Editing an antibody against the sensor protein CitS

A methionine, with its long, flexible and hydrophobic side chain, stands out among the aspartates of one loop in the sensor protein CitS from Halalkalibacterium halodurans. This protein is the target, and the binder is an antibody Fv.

Target sequence: AQTHEFSNKLNTISGFLQLGKIDEAVDFIQKERKIQQEWIHFFIERVNDPTVSAVLLGKISQAQELGIDVDIDPSSQLLTPLQERQQELLVTMIGNLLENAFDALLASGIENKKIYISFTDMGDDFIFEVEDNGPGIPPQLMESIFEEGFSTKEGTHRGFGLALVKKAVHELGGAIFLEEGELGGACFVLTIPKHE

Starting antibody: VH: EVQLVESGGGLVQPGGSLRLSCAASGFTFSNYAIHWVRQAPGKGLEWVARISWSGGYTRYADSVKGRFTISADTSKNTAYLQMNSLRAEDTAVYYCARGGFRYPFDYWGQGTLVTVSS VL: DIQMTQSPSSLSASVGDRVTITCRASQSIYSYVAWYQQKPGKAPKLLIYKASSLESGVPSRFSGSRSGTDFTLTISSLQPEDFATYYCQQYYSWPYTFGQGTKVEIK

Backbone model:
Amino acid sequence: AQTHEFSNKLNTISGFLQLGKIDEAVDFIQKERKIQQEWIHFFIERVNDPTVSAVLLGKISQAQELGIDVDIDPSSQLLTPLQERQQELLVTMIGNLLENAFDALLASGIENKKIYISFTDMGDDFIFEVEDNGPGIPPQLMESIFEEGFSTKEGTHRGFGLALVKKAVHELGGAIFLEEGELGGACFVLTIPKHE
Amino acid sequence: EVQLVESGGGLVQPGGSLRLSCAASGFTFSNYAIHWVRQAPGKGLEWVARISWSGGYTRYADSVKGRFTISADTSKNTAYLQMNSLRAEDTAVYYCARGGFRYPFDYWGQGTLVTVSS
Amino acid sequence: DIQMTQSPSSLSASVGDRVTITCRASQSIYSYVAWYQQKPGKAPKLLIYKASSLESGVPSRFSGSRSGTDFTLTISSLQPEDFATYYCQQYYSWPYTFGQGTKVEIK
């Protein structure tokens, strides 16, 4: 995944240079450096777990390639140490929630694709929230989206990874919720107790 | 030092409009959100609205949805609360406060008074 | 919305007294409770966050605790500067909500 993203950026720079568009190449490099530095700086300050940081950085980079605008609540933090099993499952859950949001947005006709991420460790639970501005979840599907093998004829459902997320969060003693989102799409919230 | 300074309060007739400003300094803005919290004379505190400094994520109390709009101008380090269709019950001191997702209000401005009466 | 029911609405106490203020949430909010002190004409000041964590610069006579959905602010030995109104606040779920306040007066 990292290699594909890096290769694409190198190809873009190479293309500008081969066409003699040096200013455009310089501008592209400067923009990528600034964006990457801002995210790395944010995660150094706000996320102690390097594996969770790597997954989030990787998904943000993937979103950028897909034309999806990702924003993270600036007060987000994950400074409390994760137990080994919590780390393993949380990485899987974050990845699956973001892939679900990518799939929903890419299957839509929405021009301004957006994802908003929030997380905190300030209470007794770790809490993660992933919101998109996609088509949302029809009310009649709200109960079934977490079932194994769930699918929909319209291509708007989020089901393939959500069953895995529900299983993983329940193993940690937590829960996953669907909430009403401000962006008009789906808002999934994970809660994971810090202790067992 | 963290500072939040509100301005723009005053007297306005019912149905009128007013825009409040919250000038912020002394912290890394992209790490926080700005909230508006109001307090009617002699009454308690009521949360009104929030915005991330990126401007991409807003929340409103039901009592103000559709009438108030929160915004931020990062080039000026300032958040705004546009208040339309004002009612007598909107009379309050309006505070801006620094906060975030499941984060307490750790710094508050001095407040600005809004009075809605004929 | 999550209701925060605060009691008492007011109390009178002497310097040196132990003061206890309680707040009950209408549903589980884990430890996402803050306590604020507000003096007349001033903005609220954060005292306690995460139900029991003391904010920097706040005297150690202030403490907070949680039992289920019941939250308590304690001032172990009331000082003259502690005359104020105290508010609890949940910050678990939007909209964030406050208790109605407890006014602490000197006898």

All structures and outcomes here come from computational predictions assessed at the interface, not from measurements. Each variant is compared with the parent sequence, the best design so far. Antibody residues are marked heavy or light, and numbering is sequential along each chain. The starting antibody has no reliable predicted placement on the target.

1. Problem: What happens with heavy G55K/light K50A, which adds a lysine to CDR-H2 and removes one from CDR-L2? Solution: The variant ranks as poorly as the parent sequence and is set aside. Neither antibody settles into a credible pose, so there are no contacts to compare.

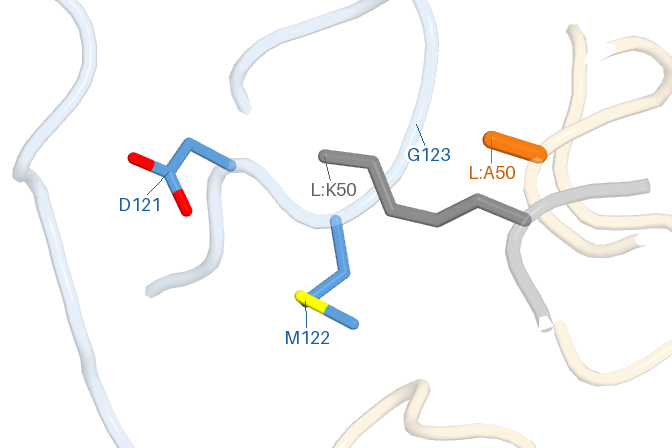
Light K50A is shown with the old side chain in gray, the new one in orange, and target D121, M122 and G123 in blue. Each close-up shows one of several predicted models, with close polar atoms joined by dashes; the description keeps to bonds found in a majority of the models.

2. Problem: How does light K50A/Y91H fare, pairing the same alanine with a smaller ring in CDR-L3? Solution: It comes out no further ahead in the prediction. Its placement remains uncertain, and the parent sequence stays.

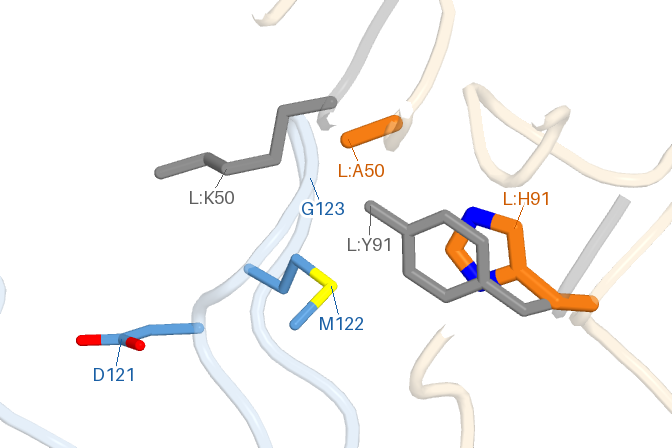
Light K50A/Y91H is shown with target D121, M122 and G123.

3. Problem: What follows from heavy G99E/light E55Q/light Y96L, in CDR-H3, CDR-L2 and CDR-L3 respectively? Solution: This variant ranks equally poorly and is dropped. Without a trustworthy pose, it reveals little about which chemistry these positions need.

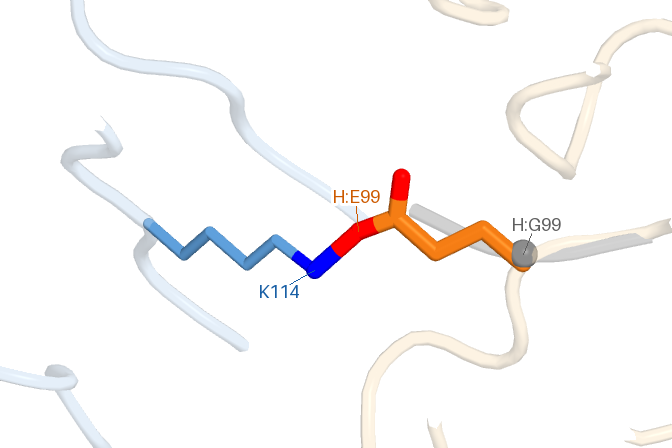
Heavy G99E is shown with target K114, with the old antibody laid onto the new pose.

4. Problem: What does heavy A33H/heavy F105L/light K50A do, with edits in CDR-H1, CDR-H3 and CDR-L2? Solution: It ranks far higher and becomes the parent sequence. A defined pose emerges, in which heavy H33 rests against target D73 and hydrogen bonds to both D73 and S75. Light A50 sits against target G123, while heavy L105 makes no lasting contact. Histidine plausibly supplies the polar groups that alanine lacks, and the small light A50 may let the target loop approach. No edit earns sole credit, though light K50A is not enough in the earlier combinations.

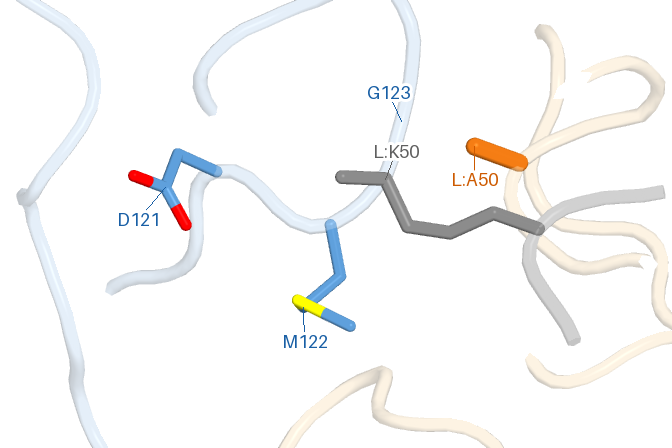
Light K50A is shown with target D121, M122 and G123.

5. Problem: How does heavy W53P/light Y91H/light W94R compare, replacing large aromatics in CDR-H2 and CDR-L3? Solution: It ranks about level and is not kept. Light R94 forms salt bridges with target E129 and E182, where tryptophan only grazes E182. However, light H91 loses the tyrosine's hydrogen bond to the backbone of target M122, so gain and loss may cancel. Heavy position 53 has no steady contact either way.

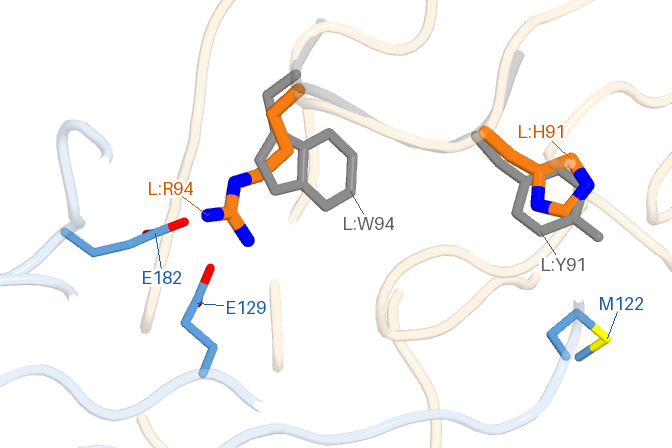
Light W94R/Y91H is shown with target M122, E129 and E182.

6. Problem: What comes of heavy W53P/heavy G55K/light Y96L, in the same two loops? Solution: The edits are predicted to be tolerated without benefit, and the parent sequence stays. Heavy K55 lies against target D71 and forms a salt bridge with it, whereas glycine hardly reaches it. The other two positions stay out of steady contact. The contacts do not explain why the new charge pair brings no gain.

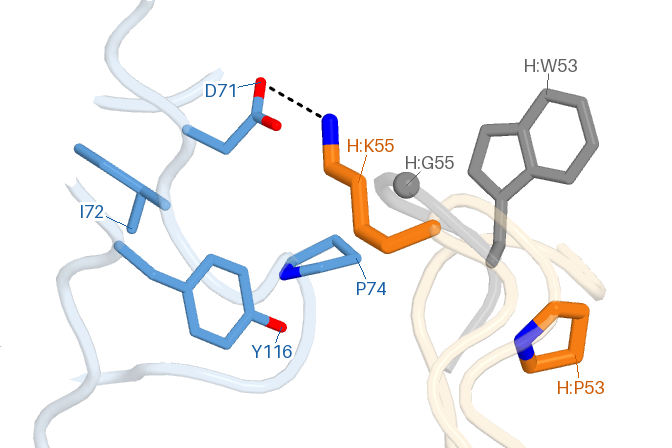
Heavy G55K/W53P is shown with target D71, I72, P74 and Y116.

7. Problem: What happens when heavy F101K swaps a CDR-H3 ring for a positive charge? Solution: Predicted affinity is about unchanged, so phenylalanine stays. Its ring lies across target strand residues S118, F119, T120 and E129. Lysine keeps the S118 contact and a backbone hydrogen bond to target S75, and forms a salt bridge with E129, but loses the packing against F119 and T120. The charge pair seems only to repay that loss.

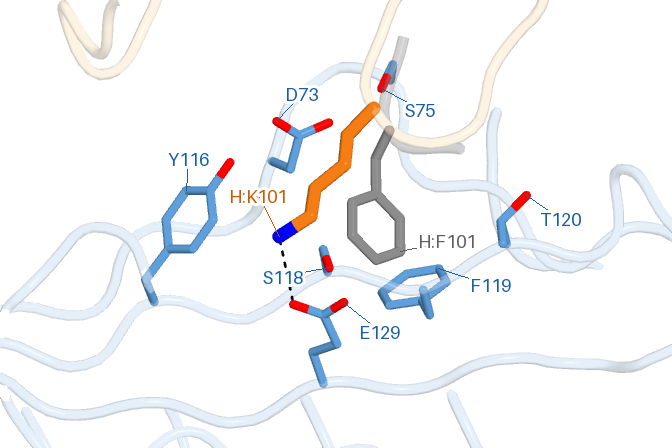
Heavy F101K is shown with target S75, S118, F119, T120 and E129.

8. Problem: How does light E55Q/Y96L fare, removing a charge from CDR-L2 and a ring from CDR-L3? Solution: It comes out even in the prediction and is left behind. Neither position steadily touches the target before or after, which probably explains the indifference.

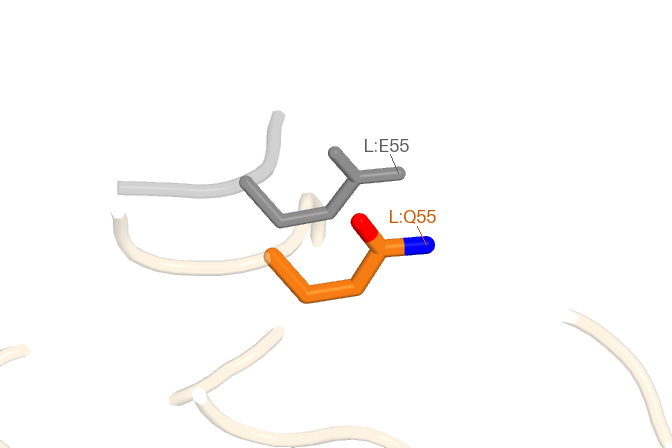
Light E55Q is shown, with no target residue near enough to draw.

9. Problem: What is the effect of heavy G55H/Y103W, enlarging side chains in CDR-H2 and CDR-H3? Solution: The variant probably ranks lower and is not kept. Heavy H55 packs against and hydrogen bonds to target D71 and Y116, far more than glycine offers. Heavy W103 keeps the tyrosine's contact with target M122 and adds S75 and Q77. Meanwhile, a backbone hydrogen bond to target T120 shifts from heavy R102 to heavy F101. None of this clearly explains a setback, and added contacts evidently guarantee no improvement.

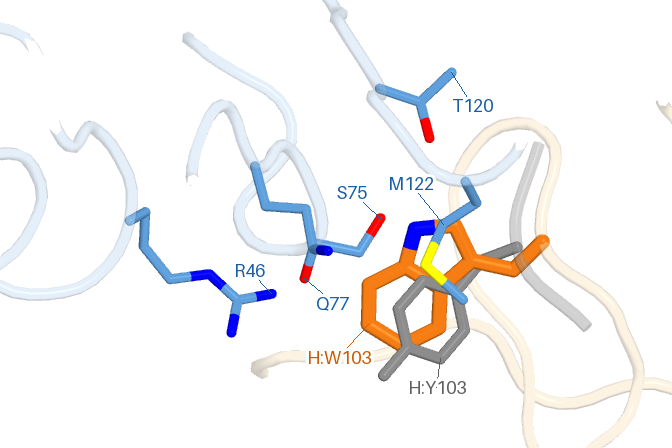
Heavy Y103W is shown with target S75, Q77 and M122.

10. Problem: What does heavy F101Y do by adding a hydroxyl to this CDR-H3 ring? Solution: The variant is predicted to bind more tightly and becomes the parent sequence. Tyrosine retains the backbone hydrogen bond to target S75 and the packing against S118 and E129. It loses contact with target F119 and T120 but gains a hydrogen bond to E129. Since lysine also engages E129 without benefit, the likely advantage is an aromatic ring and a hydrogen bond donor in one side chain.

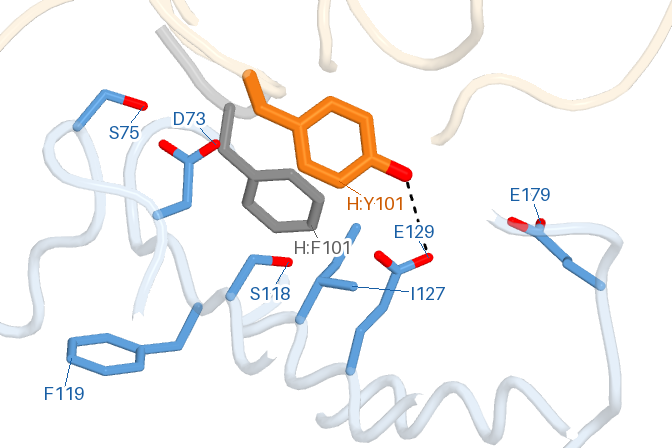
Heavy F101Y is shown with target S75, S118, F119 and E129.

11. Problem: How does heavy G55R/Y103W/L105F compare, with arginine in CDR-H2, and tryptophan and the original phenylalanine in CDR-H3? Solution: It comes out slightly ahead in the prediction, and all three edits carry forward. Where glycine has no steady contact, heavy R55 lies against target D71 and Y116 and forms a salt bridge with D71. Heavy W103 reaches target Q77 as well as M122, while heavy position 105 still has no lasting contact. Elsewhere, heavy Y101 picks up target F119 and T120, and heavy Y57 loses a hydrogen bond to target D71. Broader packing may help, but the small gain cannot be assigned to one edit.

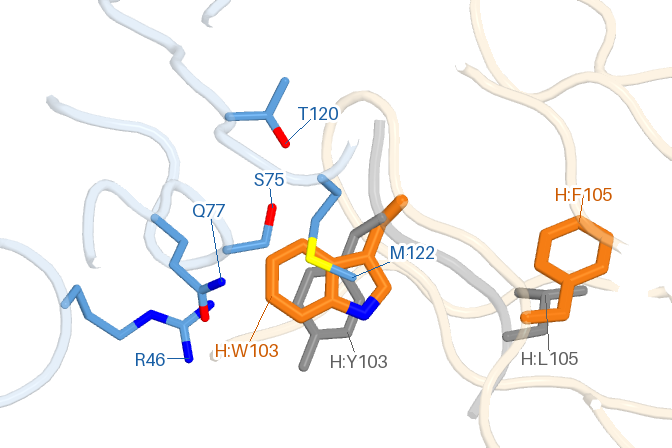
Heavy Y103W/L105F is shown with target S75, Q77, T120 and M122.

12. Problem: What follows from heavy N31D/heavy R55H/light S53K, altering charges in CDR-H1, CDR-H2 and CDR-L2? Solution: The combination is predicted to be severely damaging and is discarded. Heavy D31 loses the backbone hydrogen bond that asparagine makes with target S75. Heavy H55 trades the salt bridge with target D71 for hydrogen bonds to D71 and the I72 backbone. Light K53 brings a positive charge close to target K194, where serine has no steady contact. Repulsion and the lost bonds are all plausible causes, and this variant cannot separate them.

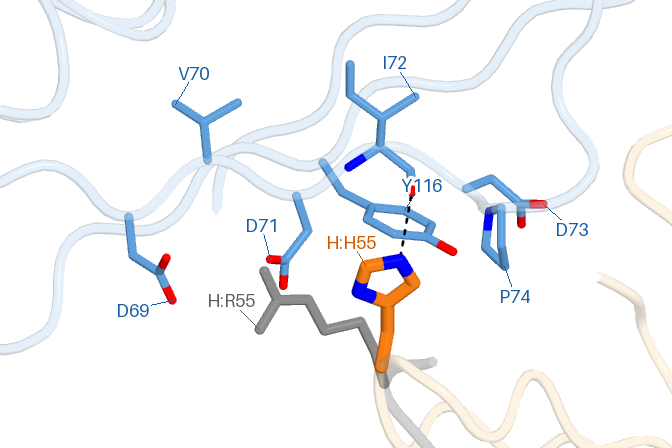
Heavy R55H is shown with target D71, I72, P74 and Y116.

13. Problem: What happens with heavy R55H/light S28R, combining the CDR-H2 histidine with an arginine in CDR-L1? Solution: The variant ranks alongside the parent sequence, which stays. Heavy H55 gives up the salt bridge but packs against target D71, P74 and Y116 and hydrogen bonds to Y116, which may compensate. Light position 28 has no steady partner with either side chain.

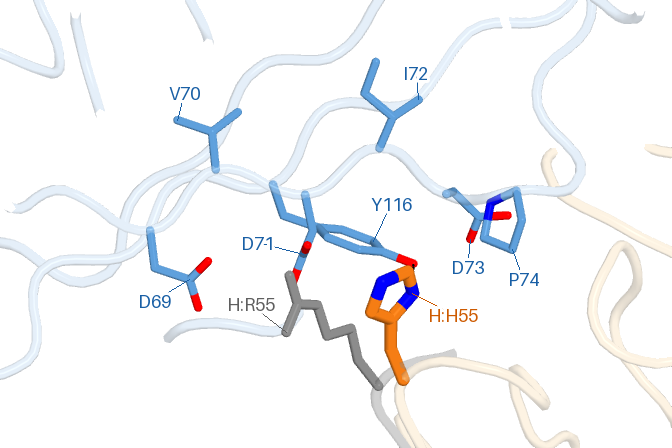
Heavy R55H is shown with target D71, P74 and Y116.

14. Problem: How does heavy W53P/R55H fare, with both edits in CDR-H2? Solution: It is expected to leave affinity much the same and is not adopted. Heavy H55 preserves the packing against target D71 and Y116 without the salt bridge, suggesting that this charge pair is dispensable. Heavy position 53 again makes no lasting contact.

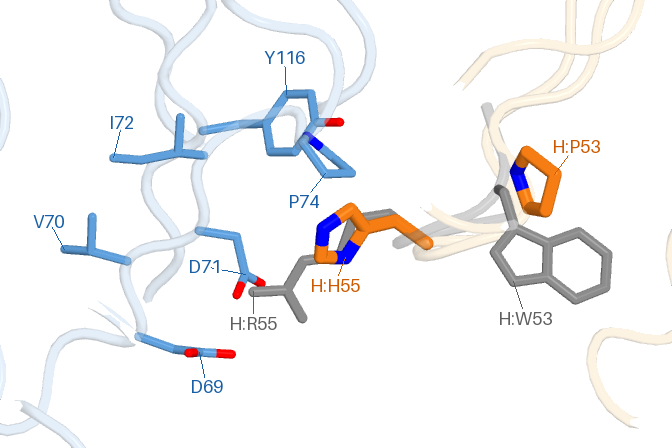
Heavy R55H/W53P is shown with target D71, I72, P74 and Y116.

15. Problem: What does heavy N31D do alone in CDR-H1? Solution: It is predicted to be tolerated, with no gain, and the parent sequence stays. The hydrogen bond with target S75 survives, as suits a bond between two backbones. Because heavy R55H is also tolerated in variants 13 and 14, suspicion for variant 12 falls on light S53K, although a combined effect remains possible.

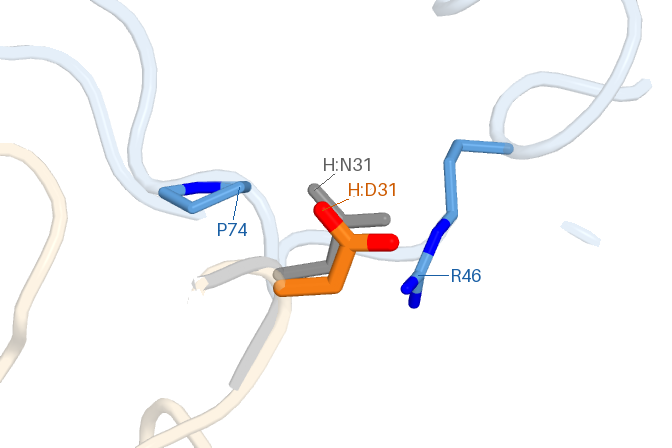
Heavy N31D is shown with target R46 and P74.

The best design is variant 11, which ranks far higher than the start and has a confidently predicted interface. Its net edits are heavy A33H/G55R/F101Y/Y103W and light K50A.

Final antibody: VH: EVQLVESGGGLVQPGGSLRLSCAASGFTFSNYHIHWVRQAPGKGLEWVARISWSRGYTRYADSVKGRFTISADTSKNTAYLQMNSLRAEDTAVYYCARGGYRWPFDYWGQGTLVTVSS VL: DIQMTQSPSSLSASVGDRVTITCRASQSIYSYVAWYQQKPGKAPKLLIYAASSLESGVPSRFSGSRSGTDFTLTISSLQPEDFATYYCQQYYSWPYTFGQGTKVEIK

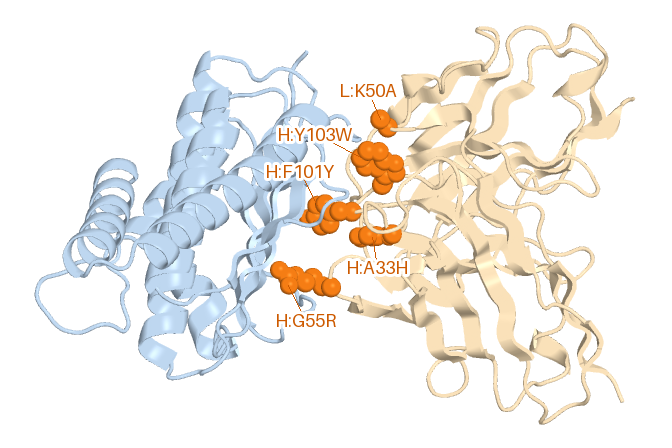
The whole final complex is shown with the target in pale blue, the antibody in pale orange, and side chains that differ from the start as orange spheres.

The predictions favor a binder that surrounds the target's methionine loop with rings. Heavy W103 and P104 and light Y32, Y49 and Y91 gather around target M122, while the small light A50 fits against G123. At target D73 and S75, the favored design offers hydrogen bonds from heavy H33 and the backbones of heavy N31 and Y101. Heavy H33 and light A50 arrive together in the largest advance, so their separate worth is unknown.

On the target's acidic strands and the adjoining loop, the clearest preference is tyrosine at heavy position 101, which both packs against and hydrogen bonds to target E129. Arginines supply the modelled salt bridges: heavy R102 with target E129 and E179, and heavy R50 and R59 with target E182. Heavy position 55 is more permissive, accepting arginine or histidine beside target D71 and Y116 in the final background.

The predictions suggest avoiding a positive charge at light position 53, near target K194. They also give little reason to add salt bridges for their own sake, especially at the cost of existing packing or hydrogen bonds.